Target, a TraR/DksA family transcriptional regulator from Shewanella: MSTTHIRHELSELEANLRKEIGALPPFLEAIGEHYASLSLAELIDKLAQTPLADHPLFCQLNKLDAAFCQLDLGLYGLCSDCEAEIETERLSQDPTEQRCASCAEHYQHEHRHELRLTH

Starting binder, a 92-residue minibinder: MKLIRVIYKLLKKFKNSKAVKELPEILEEYDPYISDRIERQMIKYLQNGDYRHFYRLLRFIMEQYVQENPNSEDKEIVEEILEDLKEEVLSQ

Predicted complex (target, then binder):
């Protein structure tokens, strides 16, 4: 899969995410009417200062920004934790996936332990 | 370069590690390899205390420099700085 194809796929995801988060009532109150002219970087910086920083769509925007960065470095498709190639199926399901299956399982285990209310 | 200013602010908080002290001067030489997006991500990692991922981005940039300058004596110096920085950053 070429770099140009991947960049187009990520750009389409960006447009979709902007539409989804722009439809949230708290977003309109926090950002105002001119959000469409913001760069991805500017949008993330503004949202980080609002309650939407905890929203799943904000997490997806950060993963997208990181995916663009990995693409610029020639690192797209490598696990951020162990540097092994991320499985093709994982990338087809989520083009912003940053971890191979093994590291993703390890990461979820550690965070599940840390986030358990009974702890 | 905004990244260099962020690193200088961090020098006040760290011990006088040779690697951390020399990093700003080295980054001035590598500026052409650091796009605005890459710089923003590196700054984000530093501000969040995610020094592991900062180190990984820096390593890939420096490896690209060494590949494009294969006869440079700087290759060994870069590798020593990366190893020192890895130990300093990951030991924190």
């Amino acid at each position: 899969m070429s770099t140009t194809h991947i960049r187009h796929e990520l750009s389409e995801l960006e447009a979709n995410l902007r539409k989804e988060i722009g439809a949230l009532p708290p977003f309109l109150e926090a950002i105002g009417e001119h959000y469409a002219s913001l760069s991805l970087a500017e949008l993330i910086d503004k949202l980080a200062q609002t309650p939407l920083a905890d929203h799943p769509l904000f997490c997806q925007l950060n993963k997208l920004d990181a995916a663009f960065c990995q693409l610029d470095l020639g690192l797209y498709g490598l696990c951020s934790d162990c540097e092994a190639e991320i499985e093709t199926e994982r990338l087809s399901q989520d083009p912003t996936e940053q971890r191979c299956a093994s590291c993703a399982e390890h990461y979820q285990h550690e965070h599940r332990h840390e986030l358990r209310l009974t702890h | 370069m905004k990244l260099i200013r962020v690193i200088y602010k961090l020098l006040k908080k760290f011990k006088n590690s040779k690697a951390v002290k020399e990093l700003p001067e080295i980054l001035e030489e590598y500026d052409p390899y650091i796009s605005d997006r890459i710089e923003r991500q590196m700054i984000k990692y530093l501000q969040n205390g995610d020094y592991r991922h900062f180190y990984r981005l820096l390593r890939f940039i420096m490896e690209q420099y060494v590949q494009e300058n294969p006869n440079s004596e700087d290759k060994e110096i870069v590798e020593e700085i990366l190893e020192d920085l890895k130990e300093e950053v990951l030991s924190q």

The site combines a helical face of the target, including Asn62, Asp65, Cys69 and Leu73, with loops bearing Leu75, Ser80, Asp81, Glu83 and Arg99. All structures and binding effects here are computed estimates that await experimental confirmation. Each candidate makes swaps in the incumbent, the best binder so far, and is compared with it.

## Candidate 1

The first swaps are Lys13→Glu in helix 1 and Arg56→Asn in helix 4. The starting binder has no reliable placement, so neither old residue has known contacts.

My read on the pair is a probable gain in predicted affinity, and it becomes the incumbent. Asn56 hydrogen-bonds to the backbone of target Ser80 and Asp81 and rests against Glu83, while Glu13 makes no lasting contact. A short amide plausibly suits this exposed backbone, though neither swap is tested alone.

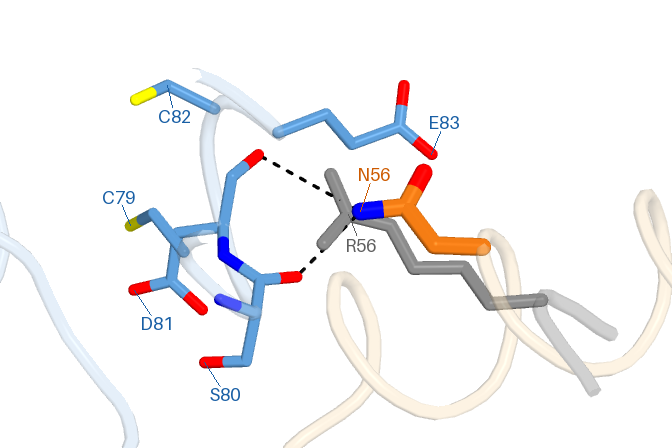
Arg56→Asn beside target Ser80, Asp81 and Glu83, with the old side chain gray, the new one orange and target residues blue. The close-ups each come from a single predicted structure, whose polar contacts are dashed; only those that persist from model to model count as bonds in the text.

## Candidate 2

Arg40→Lys and Lys44→Gln both alter helix 3. Arg40 lies against target Ala41, and Lys44 hydrogen-bonds to target Asn62 and pairs with Asp65.

Here the call is that predicted binding is down. Lys40 finds a salt bridge with target Asp45, but Gln44 only grazes Asn62. The new bridge apparently cannot repay the lost one.

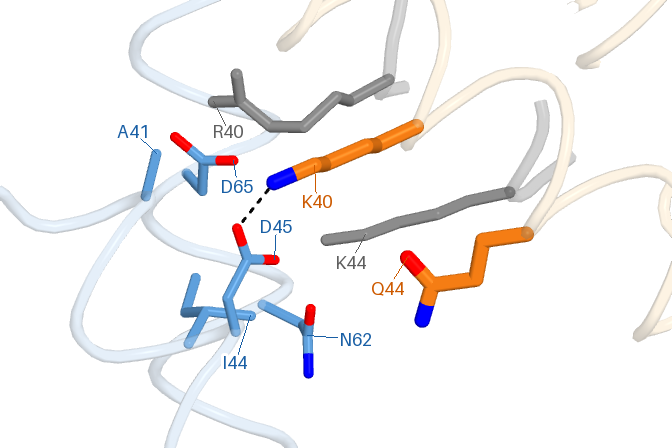
Arg40→Lys and Lys44→Gln near target Ala41, Asp45, Asn62 and Asp65.

## Candidate 3

Ile38→Trp changes a helix 3 residue touching target Cys69 and Leu73. His53→Ser changes a helix 4 residue touching target Ser80.

The pair appears severely detrimental to modelled binding, and no dependable pose remains. Tryptophan may be too bulky here, but serine's share cannot be separated.

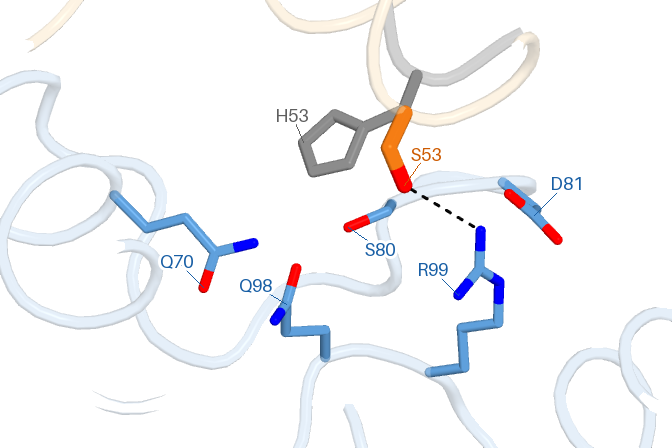
His53→Ser near target Ser80, Asp81 and Gln98.

## Candidate 4

Arg40→Glu reverses the charge beside target Ala41. Asp50→Gln neutralizes a loop residue that pairs with target Arg99 but sits near the like-charged Asp81.

Carrying these swaps, the binder is predicted to interact far more weakly than the incumbent, and cannot be placed reliably. Both remove charges that probably complement the target.

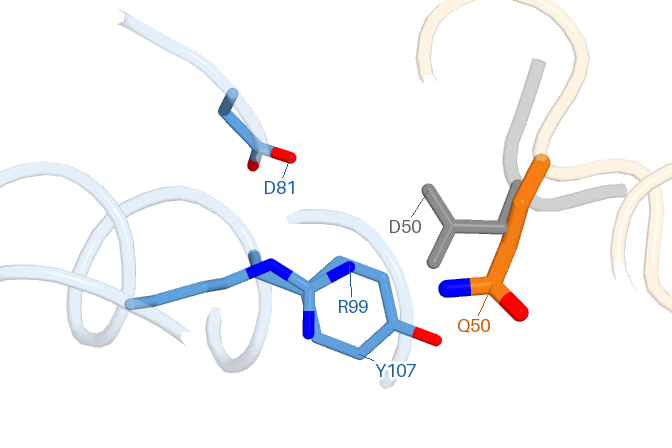
Asp50→Gln, overlaid on the earlier design's pose, near target Asp81, Arg99 and Tyr107.

## Candidate 5

Asp50→Glu and Arg59→Lys both conserve charge. Asp50 pairs with target Arg99, and Arg59, in helix 4, with target Glu83.

I read this as a probable loss in predicted affinity. Both salt bridges survive, and binder His53 gains contacts with target Asp81 and Arg99, while binder Ile38 leaves target Cys69. The contacts give no clear explanation, but side-chain geometry may matter alongside charge.

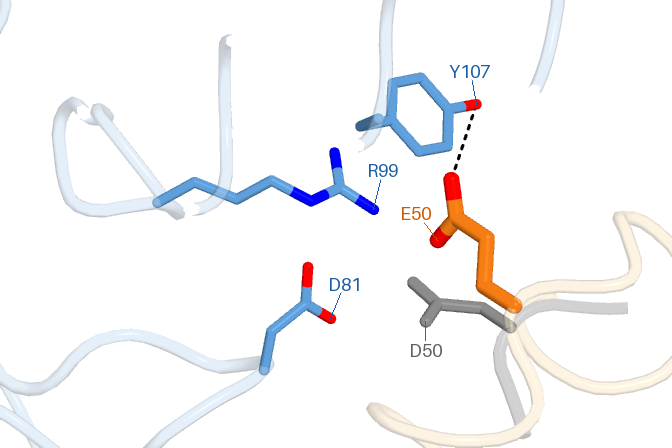
Asp50→Glu near target Asp81, Arg99 and Tyr107.

## Candidate 6

Phe60→His replaces a helix 4 ring lying against target Leu73 and Leu75. Glu79→Lys changes a helix 5 residue with no persistent target contact.

The call is that computed binding is up, and this candidate takes over as incumbent. His60 keeps only the Leu75 contact, and Lys79 stays off the interface. The contacts do not explain the gain, although more positive charge could suit this acidic site.

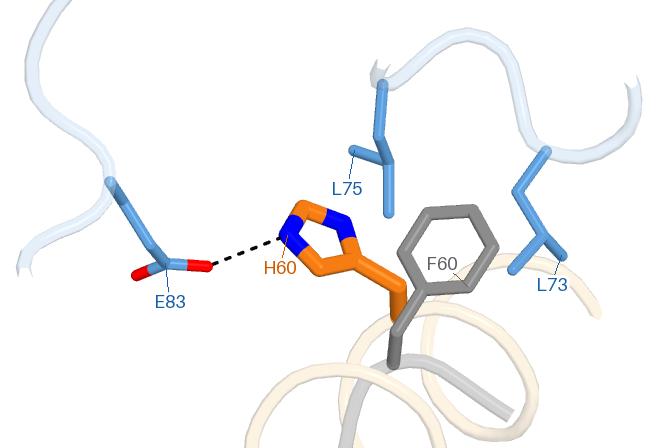
Phe60→His near target Leu73, Leu75 and Glu83.

## Candidate 7

Lys44→Arg alters the residue hydrogen-bonded to target Asn62. Arg52→His, in helix 4, alters one resting on target Asp81.

These swaps appear strongly detrimental to predicted binding. Arg44 keeps the hydrogen bond and bridges to target Asp65, but His52 hardly reaches Asp81, and binder Asn56 slips off target Glu83. A loosened hold on the acidic loop is a plausible cause.

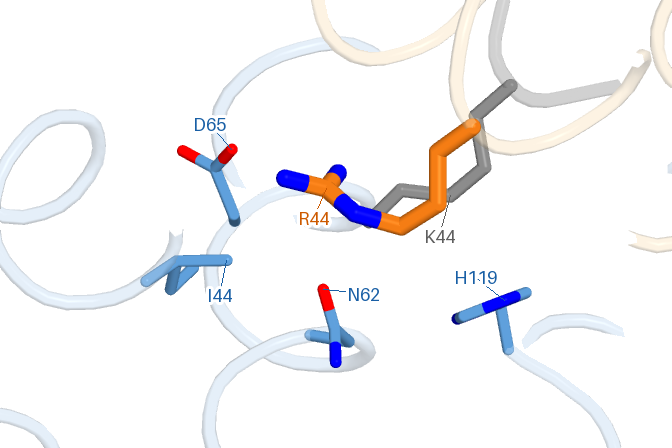
Lys44→Arg near target Ile44, Asn62 and Asp65.

## Candidate 8

Glu29→Lys changes a helix 2 residue without lasting target contacts. His53→Ala trims the side chain against target Ser80.

With this pair, the modelled interaction is stronger than the incumbent's, and both swaps are kept. Ala53 still touches Ser80, and Lys29 remains uninvolved. Binder Asp50 no longer sits close to target Asp81, though binder Gln41 loses a hydrogen bond to target Asp65. Eased repulsion or the added positive charge may account for the gain.

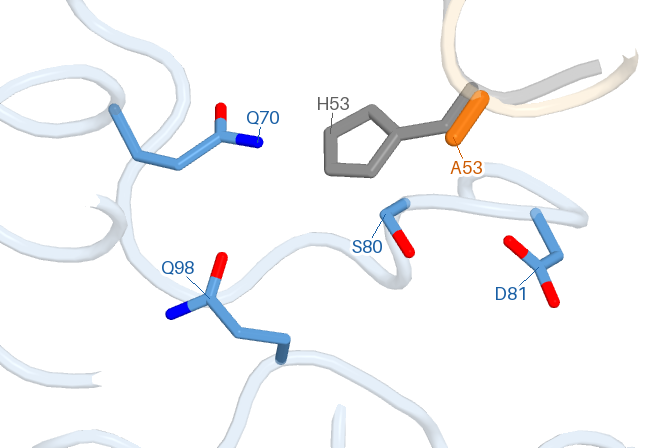
His53→Ala near target Gln70, Ser80 and Asp81.

## Candidate 9

Ile38→Thr and Leu46→Ile both fall in helix 3. Ile38 contacts target Cys69 and Leu73, whereas Leu46 has no regular partner on the target.

My read is a probable gain in computed affinity, making this the incumbent. Thr38 only brushes its neighbours and Ile46 gains no partner, but binder His60 now hydrogen-bonds to the backbone of target Leu73. The smaller threonine may let the binder settle into that bond.

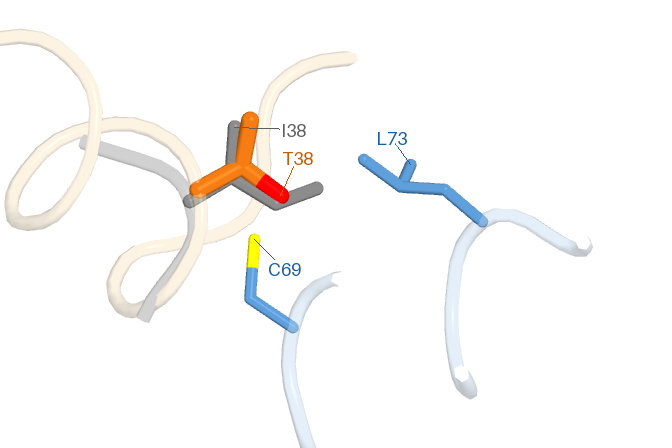
Ile38→Thr beside target Cys69 and Leu73.

## Candidate 10

Arg52→Lys changes the residue on target Asp81. Lys86→Arg changes a helix 5 position that does not engage the target.

The call is that predicted binding is flat, so the incumbent stays. Lys52 lightly touches target Ser80 and Asp81, and Arg86 adds no steady contact. Set beside the histidine in candidate 7, this suggests that charge matters more than close packing at position 52.

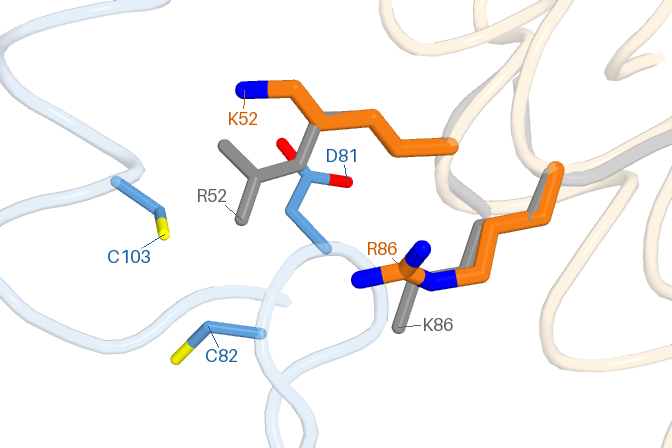
Arg52→Lys and Lys86→Arg, with target Asp81, Cys82 and Cys103.

## Candidate 11

Arg37→Tyr replaces a helix 3 residue that bridges target Asp65 and Asp72 and lies across Phe68 and Cys69. His60→Leu replaces the ring that bonds to target Leu73 and touches Leu75.

The combination appears highly detrimental to modelled binding, leaving no credible pose. Tyrosine cannot form salt bridges and leucine's side chain cannot hydrogen-bond, so both may contribute.

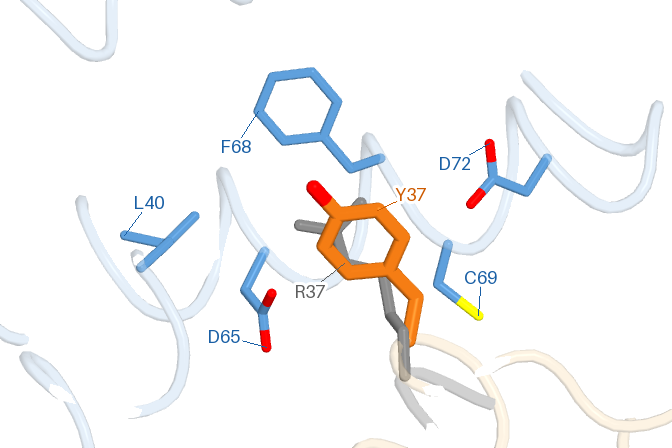
Arg37→Tyr near target Asp65, Phe68, Cys69 and Asp72.

## Candidate 12

Gln41→Met changes a helix 3 residue against target Ala66 and Cys69. Ala53→Met lengthens the one against target Ser80.

Carrying both methionines, the binder forms a weaker predicted interaction than the incumbent. Yet Met41 adds contact with target Asp65, Met53 with Asp81 and Arg99, and binder Leu57 reaches target Leu73. Pressing nonpolar chains against charged groups may cost more than the packing returns.

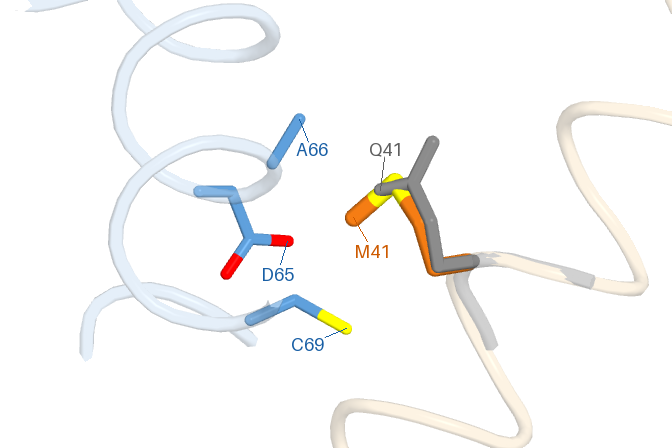
Gln41→Met near target Asp65, Ala66 and Cys69.

## Candidate 13

Lys44→Gln is now paired with His60→Asp. Lys44 engages target Asn62 and Asp65, and His60 engages target Leu73 and Leu75.

I read this as a probable large loss in predicted affinity. Gln44 again scarcely meets Asn62. Asp60 keeps the Leu75 contact but loses the backbone bond and sits near target Glu83, which likely repels it. A new hydrogen bond from binder Tyr45 to target Gln98 does not compensate.

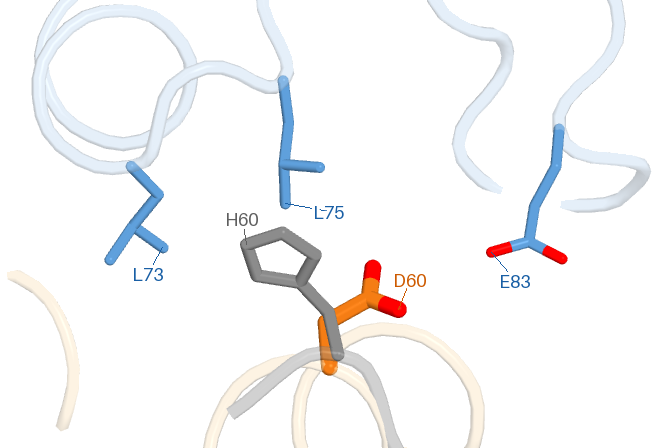
His60→Asp near target Leu73, Leu75 and Glu83.

## Candidate 14

Arg37→Tyr is tried alongside Ala53→Leu. Arg37 spans target Asp65, Phe68, Cys69 and Asp72, while Ala53 meets target Ser80.

The call is that computed binding is sharply down, with no trustworthy pose. Both candidates containing Tyr37 behave this way, which points to the lost salt bridges, though Leu53 may also crowd the target loop.

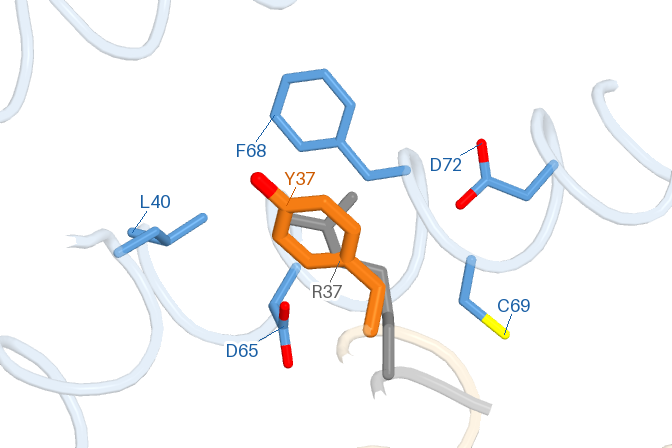
Arg37→Tyr beside target Asp65, Phe68, Cys69 and Asp72.

## Candidate 15

Asp50→Tyr and Arg59→Phe introduce aromatic rings. Asp50 pairs with target Arg99 and touches Tyr107, and Arg59 pairs with target Glu83.

The rings appear very detrimental to predicted binding. Tyr50 retains only the Tyr107 contact, and Phe59 finds no stable partner. Losing both salt bridges is the likely reason.

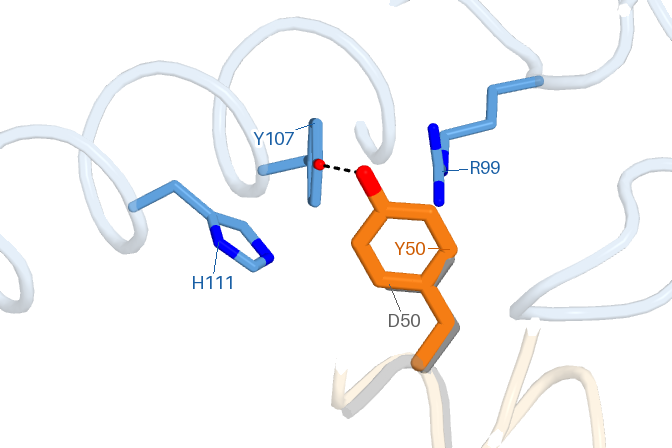
Asp50→Tyr near target Arg99, Tyr107 and His111.

## Candidate 16

Arg40→Ala shortens a residue that touches target Ala41 and now pairs with Asp65. Asn56→Gly removes the amide bonded to the backbone of target Ser80 and Asp81.

With these swaps, the modelled interaction is weaker than the incumbent's. Ala40 loses hold of the target, and Gly56 only skims target Glu83. The missing polar bonds probably matter, and glycine may also destabilize helix 4.

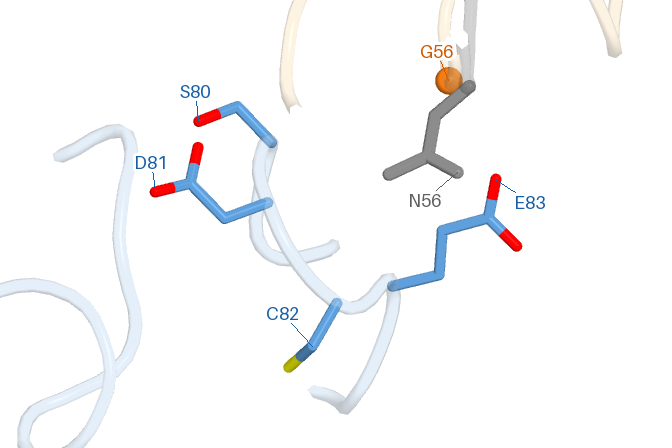
Asn56→Gly beside target Ser80, Asp81 and Glu83.

## Candidate 17

Ala53→Leu and Asn56→Tyr enlarge residues on adjacent turns of helix 4. Ala53 touches target Ser80, and Asn56 engages target Ser80, Asp81 and Glu83.

My read is a probable steep loss in computed affinity, and the binder has no settled position. The extra bulk likely keeps the helix from approaching the target loop.

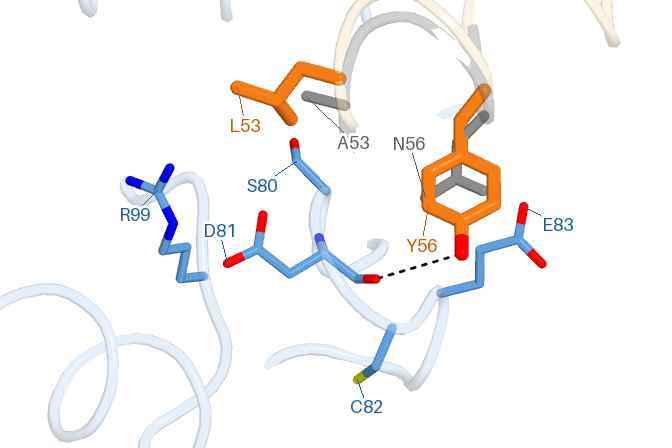
Ala53→Leu and Asn56→Tyr near target Ser80, Asp81, Glu83 and Arg99.

## Candidate 18

Thr38→Glu alters the light contact with target Cys69 and Leu73. Asp50→Ala alters the partner of target Arg99 and Tyr107.

The call is that predicted binding is far down, without a convincing pose. Glutamate brings charge to a nonpolar patch while alanine gives up the Arg99 bridge, and either could be responsible.

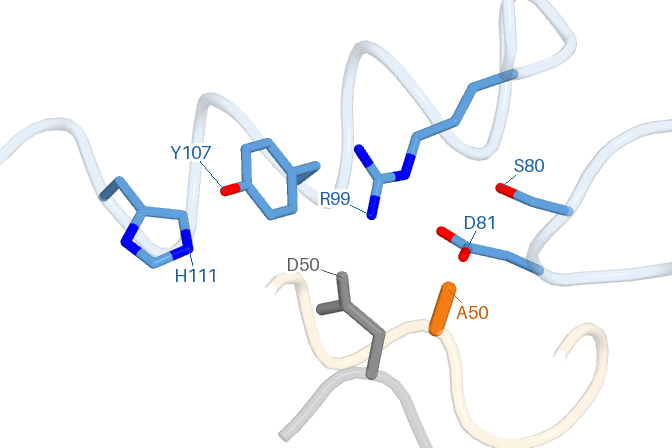
Asp50→Ala near target Asp81, Arg99 and Tyr107.

## The resulting design

Candidate 9 is the best overall, with a confidently modelled interface and far better predicted binding than the start. It carries Lys13→Glu, Glu29→Lys, Ile38→Thr, Leu46→Ile, His53→Ala, Arg56→Asn, Phe60→His and Glu79→Lys.

Final binder: MKLIRVIYKLLKEFKNSKAVKELPEILEKYDPYISDRTERQMIKYIQNGDYRAFYNLLRHIMEQYVQENPNSEDKEIVKEILEDLKEEVLSQ

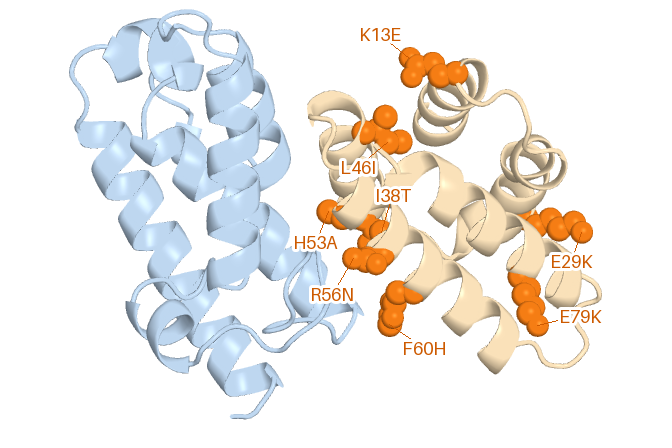
The final complex, with the target pale blue, the binder pale orange and side chains that differ from the start as orange spheres.

## What the target wants

Because every swap comes in a pair, preferences at single positions are inferences. On binder helix 3, the predictions favor positive side chains around target Asp65: Arg37, which also reaches target Asp72, along with Arg40 and Lys44. Binder Gln41 covers target Ala66 and Cys69, and position 38 seems best modest in size and uncharged.

In the binder's loop, they favor Asp50 opposite target Arg99. Along helix 4, they favor a positive residue at 52 near target Asp81, a small Ala53 against target Ser80, and Arg59 opposite target Glu83. Binder Asn56 and His60 supply hydrogen bonds to the target's backbone.

The predictions disfavor trading salt bridges for neutral or aromatic groups, placing acids at binder positions 38, 40 or 60, and adding bulk at 38, 53 or 56. On this surface, matched charges and compact polar side chains appear to count for more than extra packing.